# Designing a minibinder against a Chloroflexota GGDEF domain protein

A tryptophan on one of the target's helices is the landmark of this site, with small nonpolar side chains, a histidine and arginines nearby. The target is a GGDEF domain-containing protein from unclassified Chloroflexota, and the binder has 82 residues. Every structure here is computed, and every verdict on binding comes from a predicted score for the interface, with nothing measured.

Target sequence: MSDSTRARRFSLPDLADERVDEAISTFLTGPEQRRGRPGPLASPPPGGNPFAALETRIAWQEAFRRETARGVRYRRPSAVMIIAGEPTVDSPEAARWLGRVAAPIAHVVQRGIRETDLVTRTGDARFQVLLPETTGREATHIATRVIADCEVWLRAVQAPVRLRVASSGTTAHTTLEVALERALDAIETGPAA

Starting binder: MSEYEKRSEERKAILKIAFEFYEYFLDSGILDAMDDLIHGEITPEEFKERFSKAVGPDVIIEVYDDYIELYINGKRVFRIEI

The two are predicted to dock like this:
Amino acid sequence: MSDSTRARRFSLPDLADERVDEAISTFLTGPEQRRGRPGPLASPPPGGNPFAALETRIAWQEAFRRETARGVRYRRPSAVMIIAGEPTVDSPEAARWLGRVAAPIAHVVQRGIRETDLVTRTGDARFQVLLPETTGREATHIATRVIADCEVWLRAVQAPVRLRVASSGTTAHTTLEVALERALDAIETGPAA
Amino acid sequence: MSEYEKRSEERKAILKIAFEFYEYFLDSGILDAMDDLIHGEITPEEFKERFSKAVGPDVIIEVYDDYIELYINGKRVFRIEI
């Protein structure tokens, strides 16, 4: 049904509108006294750990060690991929967004990798992925696809966050440990994705 | 505004609302539905059904031609023009 106000005044308002966020928050926490917020972590009902599907750092490191040894023994390719989010602007709001988008990014990464690939979280929006049976070239294709999906997500929610990605695979002259070191170096010095 | 641009703005509004509820509930089903909507694998109507399952039937996103409304316990909490 047409609305009598359908004359174009504005495009859709920015979804970071404080009034929208406040209205939802007020509903979710019940009737709140106006004078103060409850404690800083007056939490929602338990929804679980949003990173529970990821490997712990210890389990990931153990798998990495085994894959390194397997690659040496059987000459099978493997690779690593590192994804790191960073704020697009230097502001406290953008820095908070980094924590807010970590679980969505993890979700997209999980959906974009194979069942045999293993991901762990190493920082707020920072992830390391082990890619067994994967060449460096294949790792680049995976990284490109995963980053594209993450960027669509970030644009959809208008998060002021961009992603950096680096990947590296084994070669005849490069072990998986060296590949990881190269990816870690590249993520710190390379351009954002 | 073209129909394509209007559909894009509809999705953005739905996703921002859903993201706020995700942050409260930390329910991966909300993220799954958002991802499917982003990639065009479900319609906004299909999203409404999955969203309602995740947060409860008392929270309803209604999408109209010129605006989107959020209803909680049958009361309109806000309206966003598109």

Each mutant is made from the template, the best design up to that point, and compared with it. Mutations always refer to the binder.

## The two helices facing W153 and R100

The first mutant combines M1W, F25L, I38D and L70V. Binder I38 rests against target V152, W153 and A156, and L70 against target I24. F25 grazes the target loop around P45, while M1 has no lasting contact. The mutant is predicted to bind far worse, and no reliable pose emerges. Putting a carboxylate against a nonpolar patch makes I38D a plausible culprit, though the other mutations may contribute.

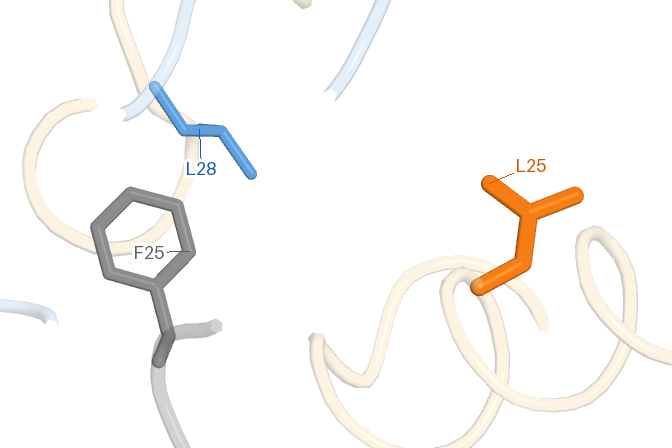
F25L near target L28, overlaid on the template's pose, with the old side chain gray, the new one orange and target residues blue. Throughout, dashed lines are the polar contacts of just the one model drawn; some don't hold up in repeat predictions, and the text doesn't count them.

Next come E9K, K16R and L26P. Binder E9 brushes target L12, K16 lies on target L15, A16 and V157, and L26 meets target G47. Predicted binding is about the same, so the template stays. In a shifted pose, K9 makes no stable contact and P26 meets target P50. R16 additionally reaches target W97 but comes close to target R100, so extra packing and charge repulsion may cancel.

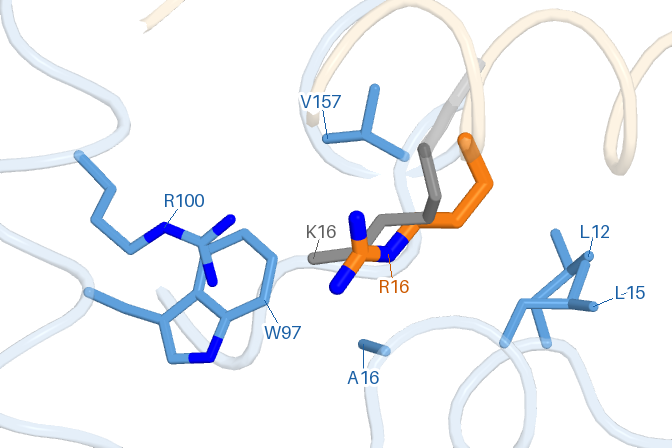
K16R with target L12, L15, A16, W97, R100 and V157.

Y22F and D35E alter a tyrosine that touches target A103 and an aspartate that forms a salt bridge with target R111 and a hydrogen bond with target W153. Conservative as they look, the pair is predicted to bind far worse and cannot be placed with confidence. Glutamate's extra carbon may spoil the fit to both partners, although the lost tyrosine hydroxyl could also matter.

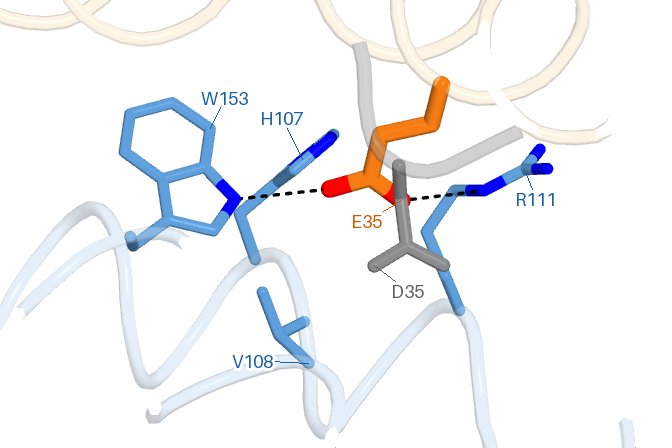
D35E with target H107, V108, R111 and W153.

E20K alone reverses the charge of a binder residue that touches target I24 and pairs with target R100, but also sits near the acidic target D21. This mutant is predicted to bind better and becomes the template. K20 keeps the I24 contact and gives up the R100 salt bridge. Relieving the repulsion from D21 is apparently worth more than that pairing.

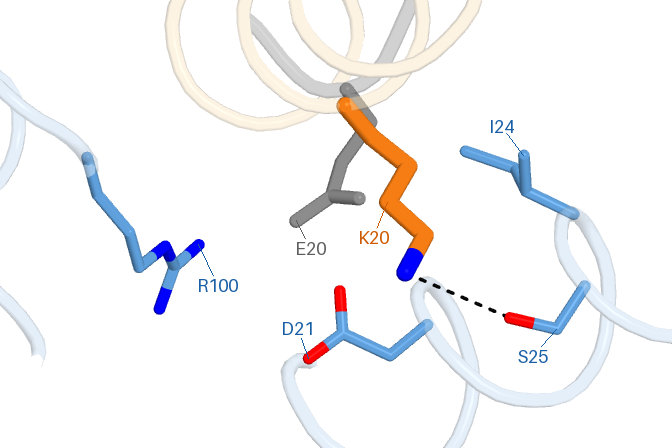
E20K with target D21, I24, S25 and R100.

E9D, K16Y and E23Q follow. In this template binder E9 has no steady partner, K16 touches target D17, and E23 forms a salt bridge with target R100. The prediction is worse binding, and the mutations are dropped. The pose moves: D9 reaches target F10, while Y16 lies on target L12, P13 and L15 and hydrogen-bonds to the backbone of target D14. Q23 only skims R100, and binder F19 leaves target W97. These losses probably outweigh the new contacts.

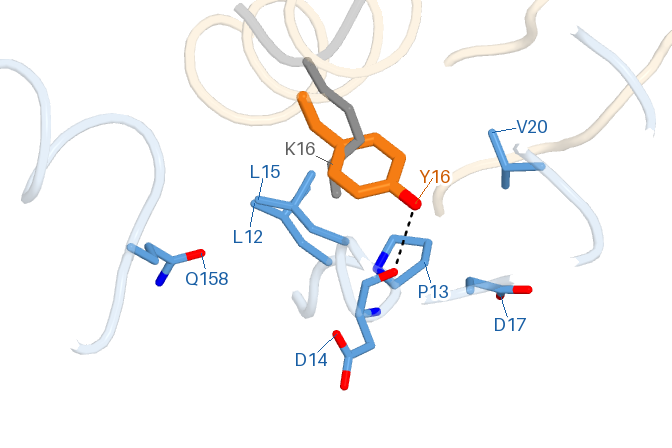
K16Y with target L12, P13, D14, L15, D17 and V20.

## The surface around target P104

F19Y, Y22K, F25I and I80Y arrive together. Binder F19 sits against target W97, P104 and V157, Y22 against target A103 and P104, and F25 against target L41 and P45; I80 has no consistent contact. Far worse binding is predicted, with no trustworthy pose. Replacing the rings at 22 and 25 likely removes useful nonpolar surface, but the effects cannot be separated.

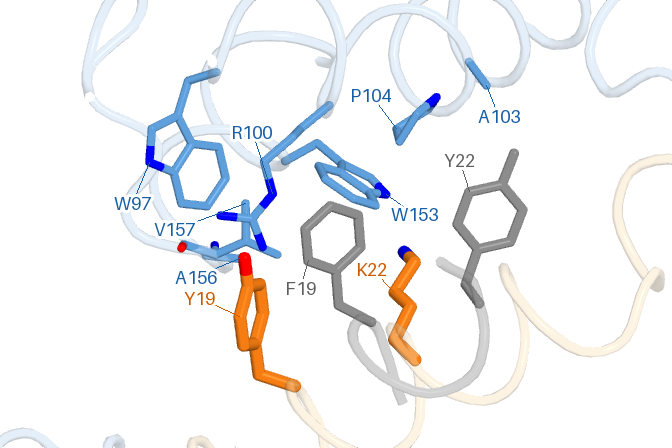
F19Y and Y22K overlaid on the template's pose, with target W97, R100, A103, P104 and W153.

Another mutant carries Y22E, D32E and I82V. Binder Y22 covers target A103 and P104, D32 hydrogen-bonds to target H107 and R111, and I82 has no regular partner. It is predicted to bind worse, and its placement is uncertain. Glutamate is a poor match for alanine and proline, and lengthening residue 32 may disturb its hydrogen bonds.

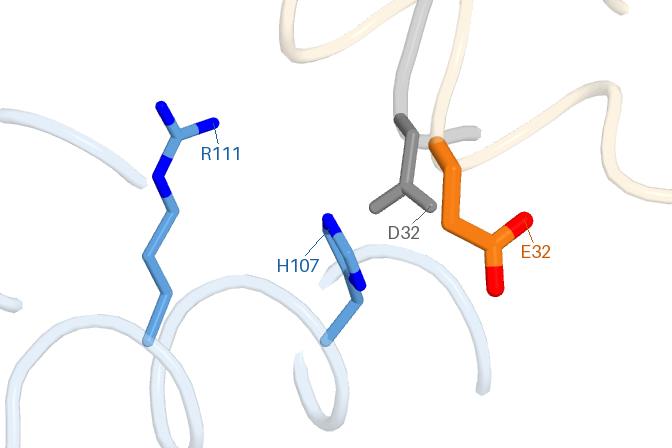
D32E with target H107 and R111.

L15M and F19Y change a leucine that just reaches target A156 and the phenylalanine against target W97, P104 and V157. The pair is predicted to bind worse than the template. M15 spreads over target W153, A156 and V157, and Y19 hydrogen-bonds to the backbone of target R100. However, the pose shifts, taking binder I38 off W153 and binder K20 and L70 off target I24. Local gains seem to cost packing elsewhere.

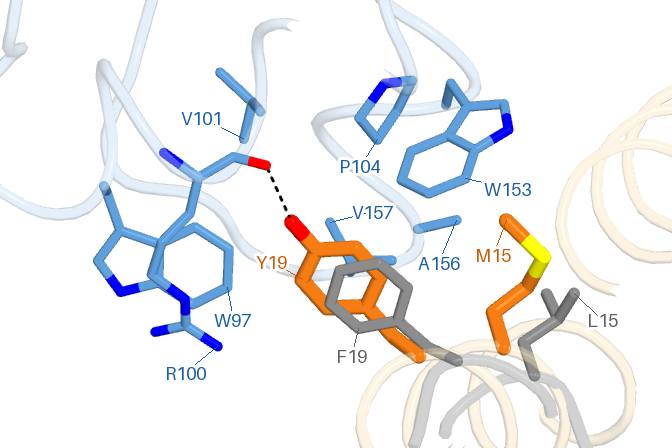
F19Y and L15M with target W97, R100, P104, W153, A156 and V157.

## The ends of the binder's helices

K12S, K16I and F25Y are tested as a set. Binder K12 makes no sustained contact, K16 touches target D17, and F25 lies on target L41 and P45. This mutant is predicted to bind better, and all three mutations carry forward. I16 nestles against target L12, V157 and Q158, S12 lightly touches the same area, and Y25 keeps the old ring's partners. A compact hydrophobic residue plausibly suits this largely nonpolar spot, though its share of the gain is unknown.

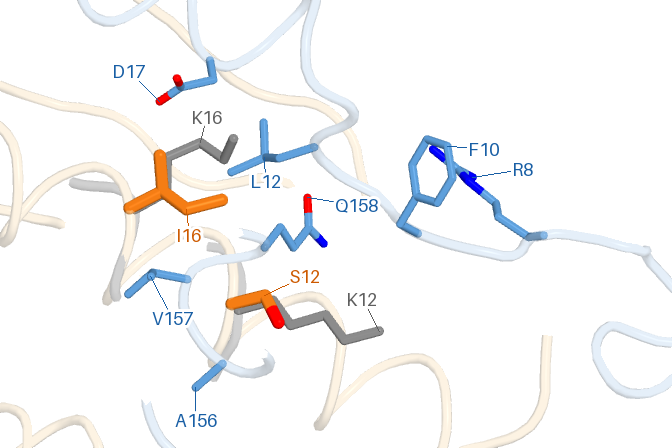
K16I and K12S with target L12, D17, A156, V157 and Q158.

F19E, Y24F and L31I each alter a contact residue. Binder F19 touches target W97, R100, P104 and W153, Y24 touches target L28, and L31 touches target P104 and H107. The result is far worse predicted binding, without a dependable pose. F19E is the likeliest cause, since it places a charge between tryptophans and a proline, but it is not tested alone.

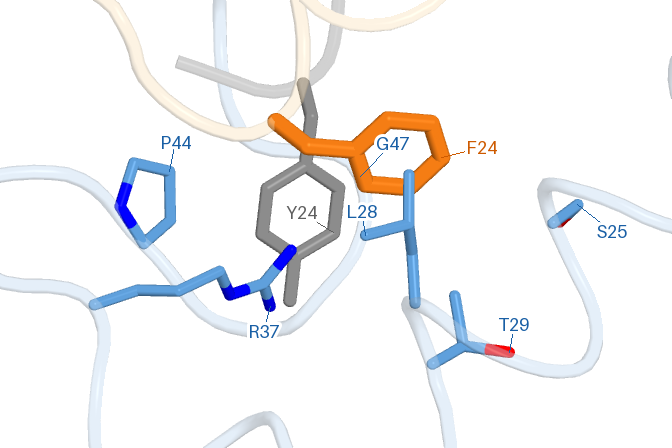
Y24F with target S25, L28, T29, R37 and P44.

H39Y and R76K replace a histidine that grazes target D149 and an arginine with no settled contact. The mutant is predicted to bind far better and takes over as the template. Y39 lies against target D149 and V152 and hydrogen-bonds to the D149 backbone, while K76 touches target A7. On the same strand as K76, binder R79 now meets target R9 and binder E81 makes a backbone hydrogen bond with target F10. The longer ring, the strand pairing or both may explain the gain.

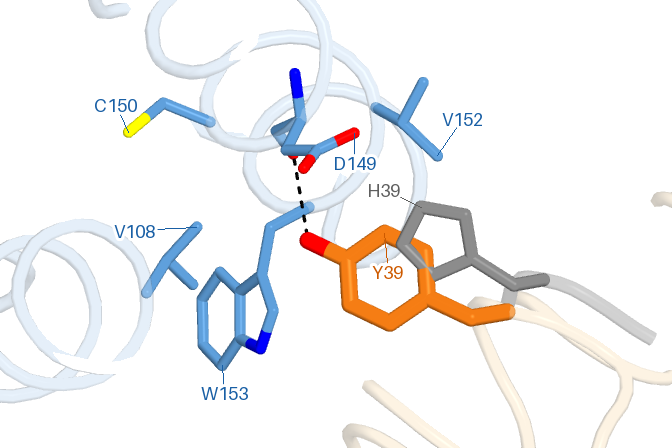
H39Y with target V108, D149, C150, V152 and W153.

E23M, Y25W, G56K and D58S come next. Binder E23 pairs with target R100, and Y25 skims target L28, P40, L41 and P45; the two loop residues have no persistent contacts. The set is predicted to bind far worse and yields no credible pose. Methionine cannot form the salt bridge, tryptophan may be too bulky, and losing glycine could strain the binder's loop.

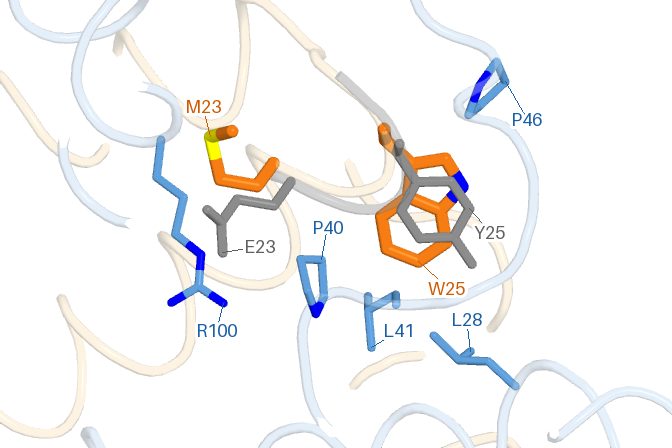
Y25W and E23M with target L28, P40, L41, P46 and R100.

L15F and I16K are combined with F51L and V55T. Binder L15 brushes target A156 and V157, and I16 contacts target L15, V157 and Q158. V55 grazes target P40, and F51 has no steady partner. Again the prediction is far worse binding. F15 reaches target W153, K16 pairs with target D17 and hydrogen-bonds to Q158, and L51 and T55 make no lasting contact. In the shifted pose, binder I38 leaves A156 and binder Y39 loses its bond to target D149. As with L15M, a bulkier residue 15 may displace the second helix.

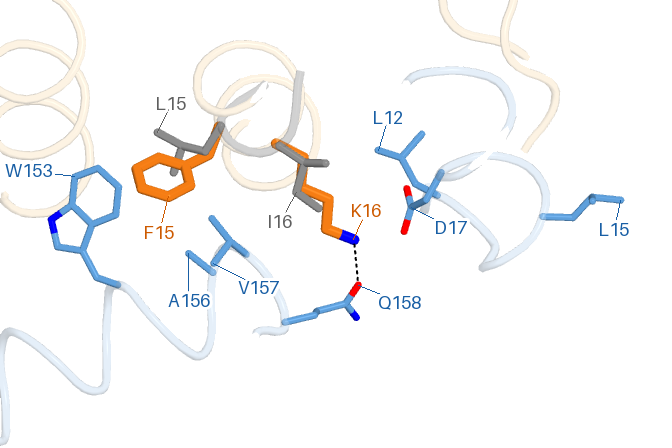
I16K and L15F with target L12, L15, D17, W153, A156, V157 and Q158.

## The target's N-terminal segment

E9K, R11K, L37F and I80V form the next mutant. Binder E9 touches target L12, and I80 touches target F10 and L15; R11 and L37 have no stable contacts. It is predicted to bind better, so it becomes the template. K9 stays on L12, V80 keeps only target L15, and K11 and F37 still have no regular partner. Binder Y24 gains target P45, and binder F78 gains target L15. These small changes do not clearly explain the improvement.

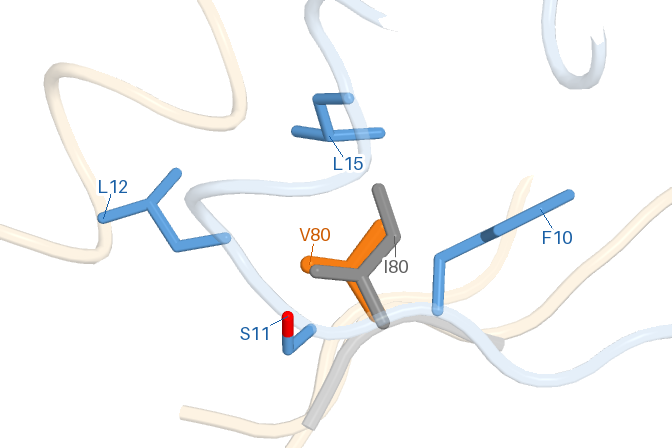
I80V with target F10, S11, L12 and L15.

K20E and V80F change two residues that contact target L15. Binder K20 hydrogen-bonds to its backbone, touches target V20 and I24, and pairs with target D21, despite lying near target R100. Worse binding is predicted, and the template is kept. E20 regains the R100 salt bridge but faces D21 again. F80 reaches target D14 and L15, while binder F78, R79 and E81 lose contacts with target R8, R9 and F10. The result agrees with E20K alone, though the larger residue 80 may also pry the strands apart.

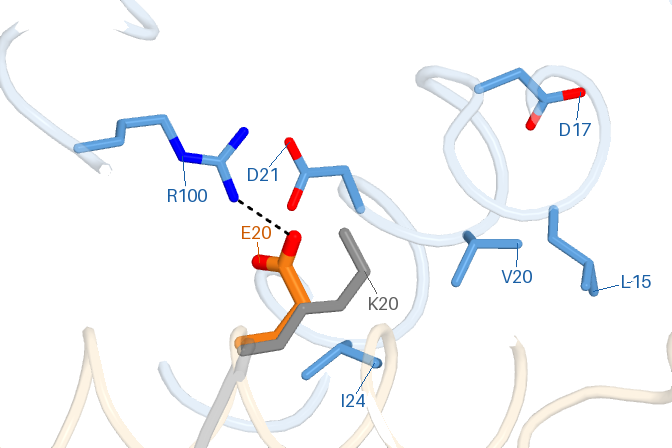
K20E with target L15, D17, V20, D21, I24 and R100.

## What the target wants

The best design carries E9K, R11K, K12S, K16I, E20K, F25Y, L37F, H39Y, R76K and I80V. It is predicted to bind far better than the start, with a confidently modelled interface.

Final binder: MSEYEKRSKEKSAILIIAFKFYEYYLDSGILDAMDDFIYGEITPEEFKERFSKAVGPDVIIEVYDDYIELYINGKKVFRVEI

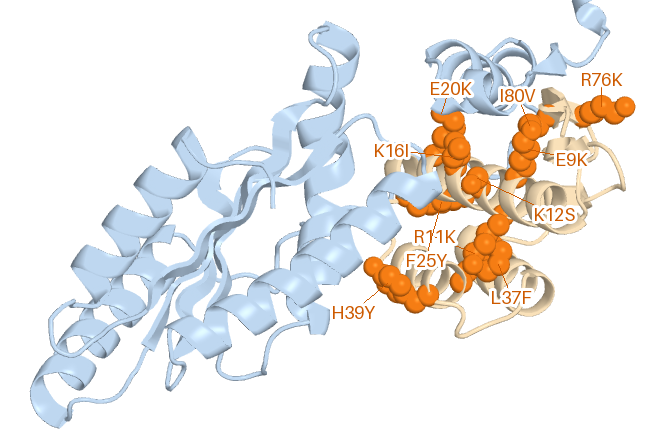
The final complex, with the target pale blue, the binder pale orange and side chains that differ from the start as orange spheres.

The predictions favor a nonpolar center, with binder F19, L31, M34 and I38 covering the area around target W97, P104 and W153. Binder I16 against target V157, Y22 against target P104 and Y25 against target L41 extend it. At the rim, they favor tyrosine at binder position 39, reaching the target D149 backbone.

The favored charges are binder K20 beside target D21, E23 beside target R100, and the short aspartates D32, D35 and D36 facing target H107 and R111. The binder's last strand pairs with target R8 to F10 through its backbone, with a modest nonpolar side chain at position 80.

The predictions argue against acids at binder positions 19, 20 and 38, replacing Y22, lengthening D32 or D35, neutralizing E23, and adding bulk at 15 or 80. Only the preference at position 20 rests on an isolated mutation; the others are inferred from mutations made in combination.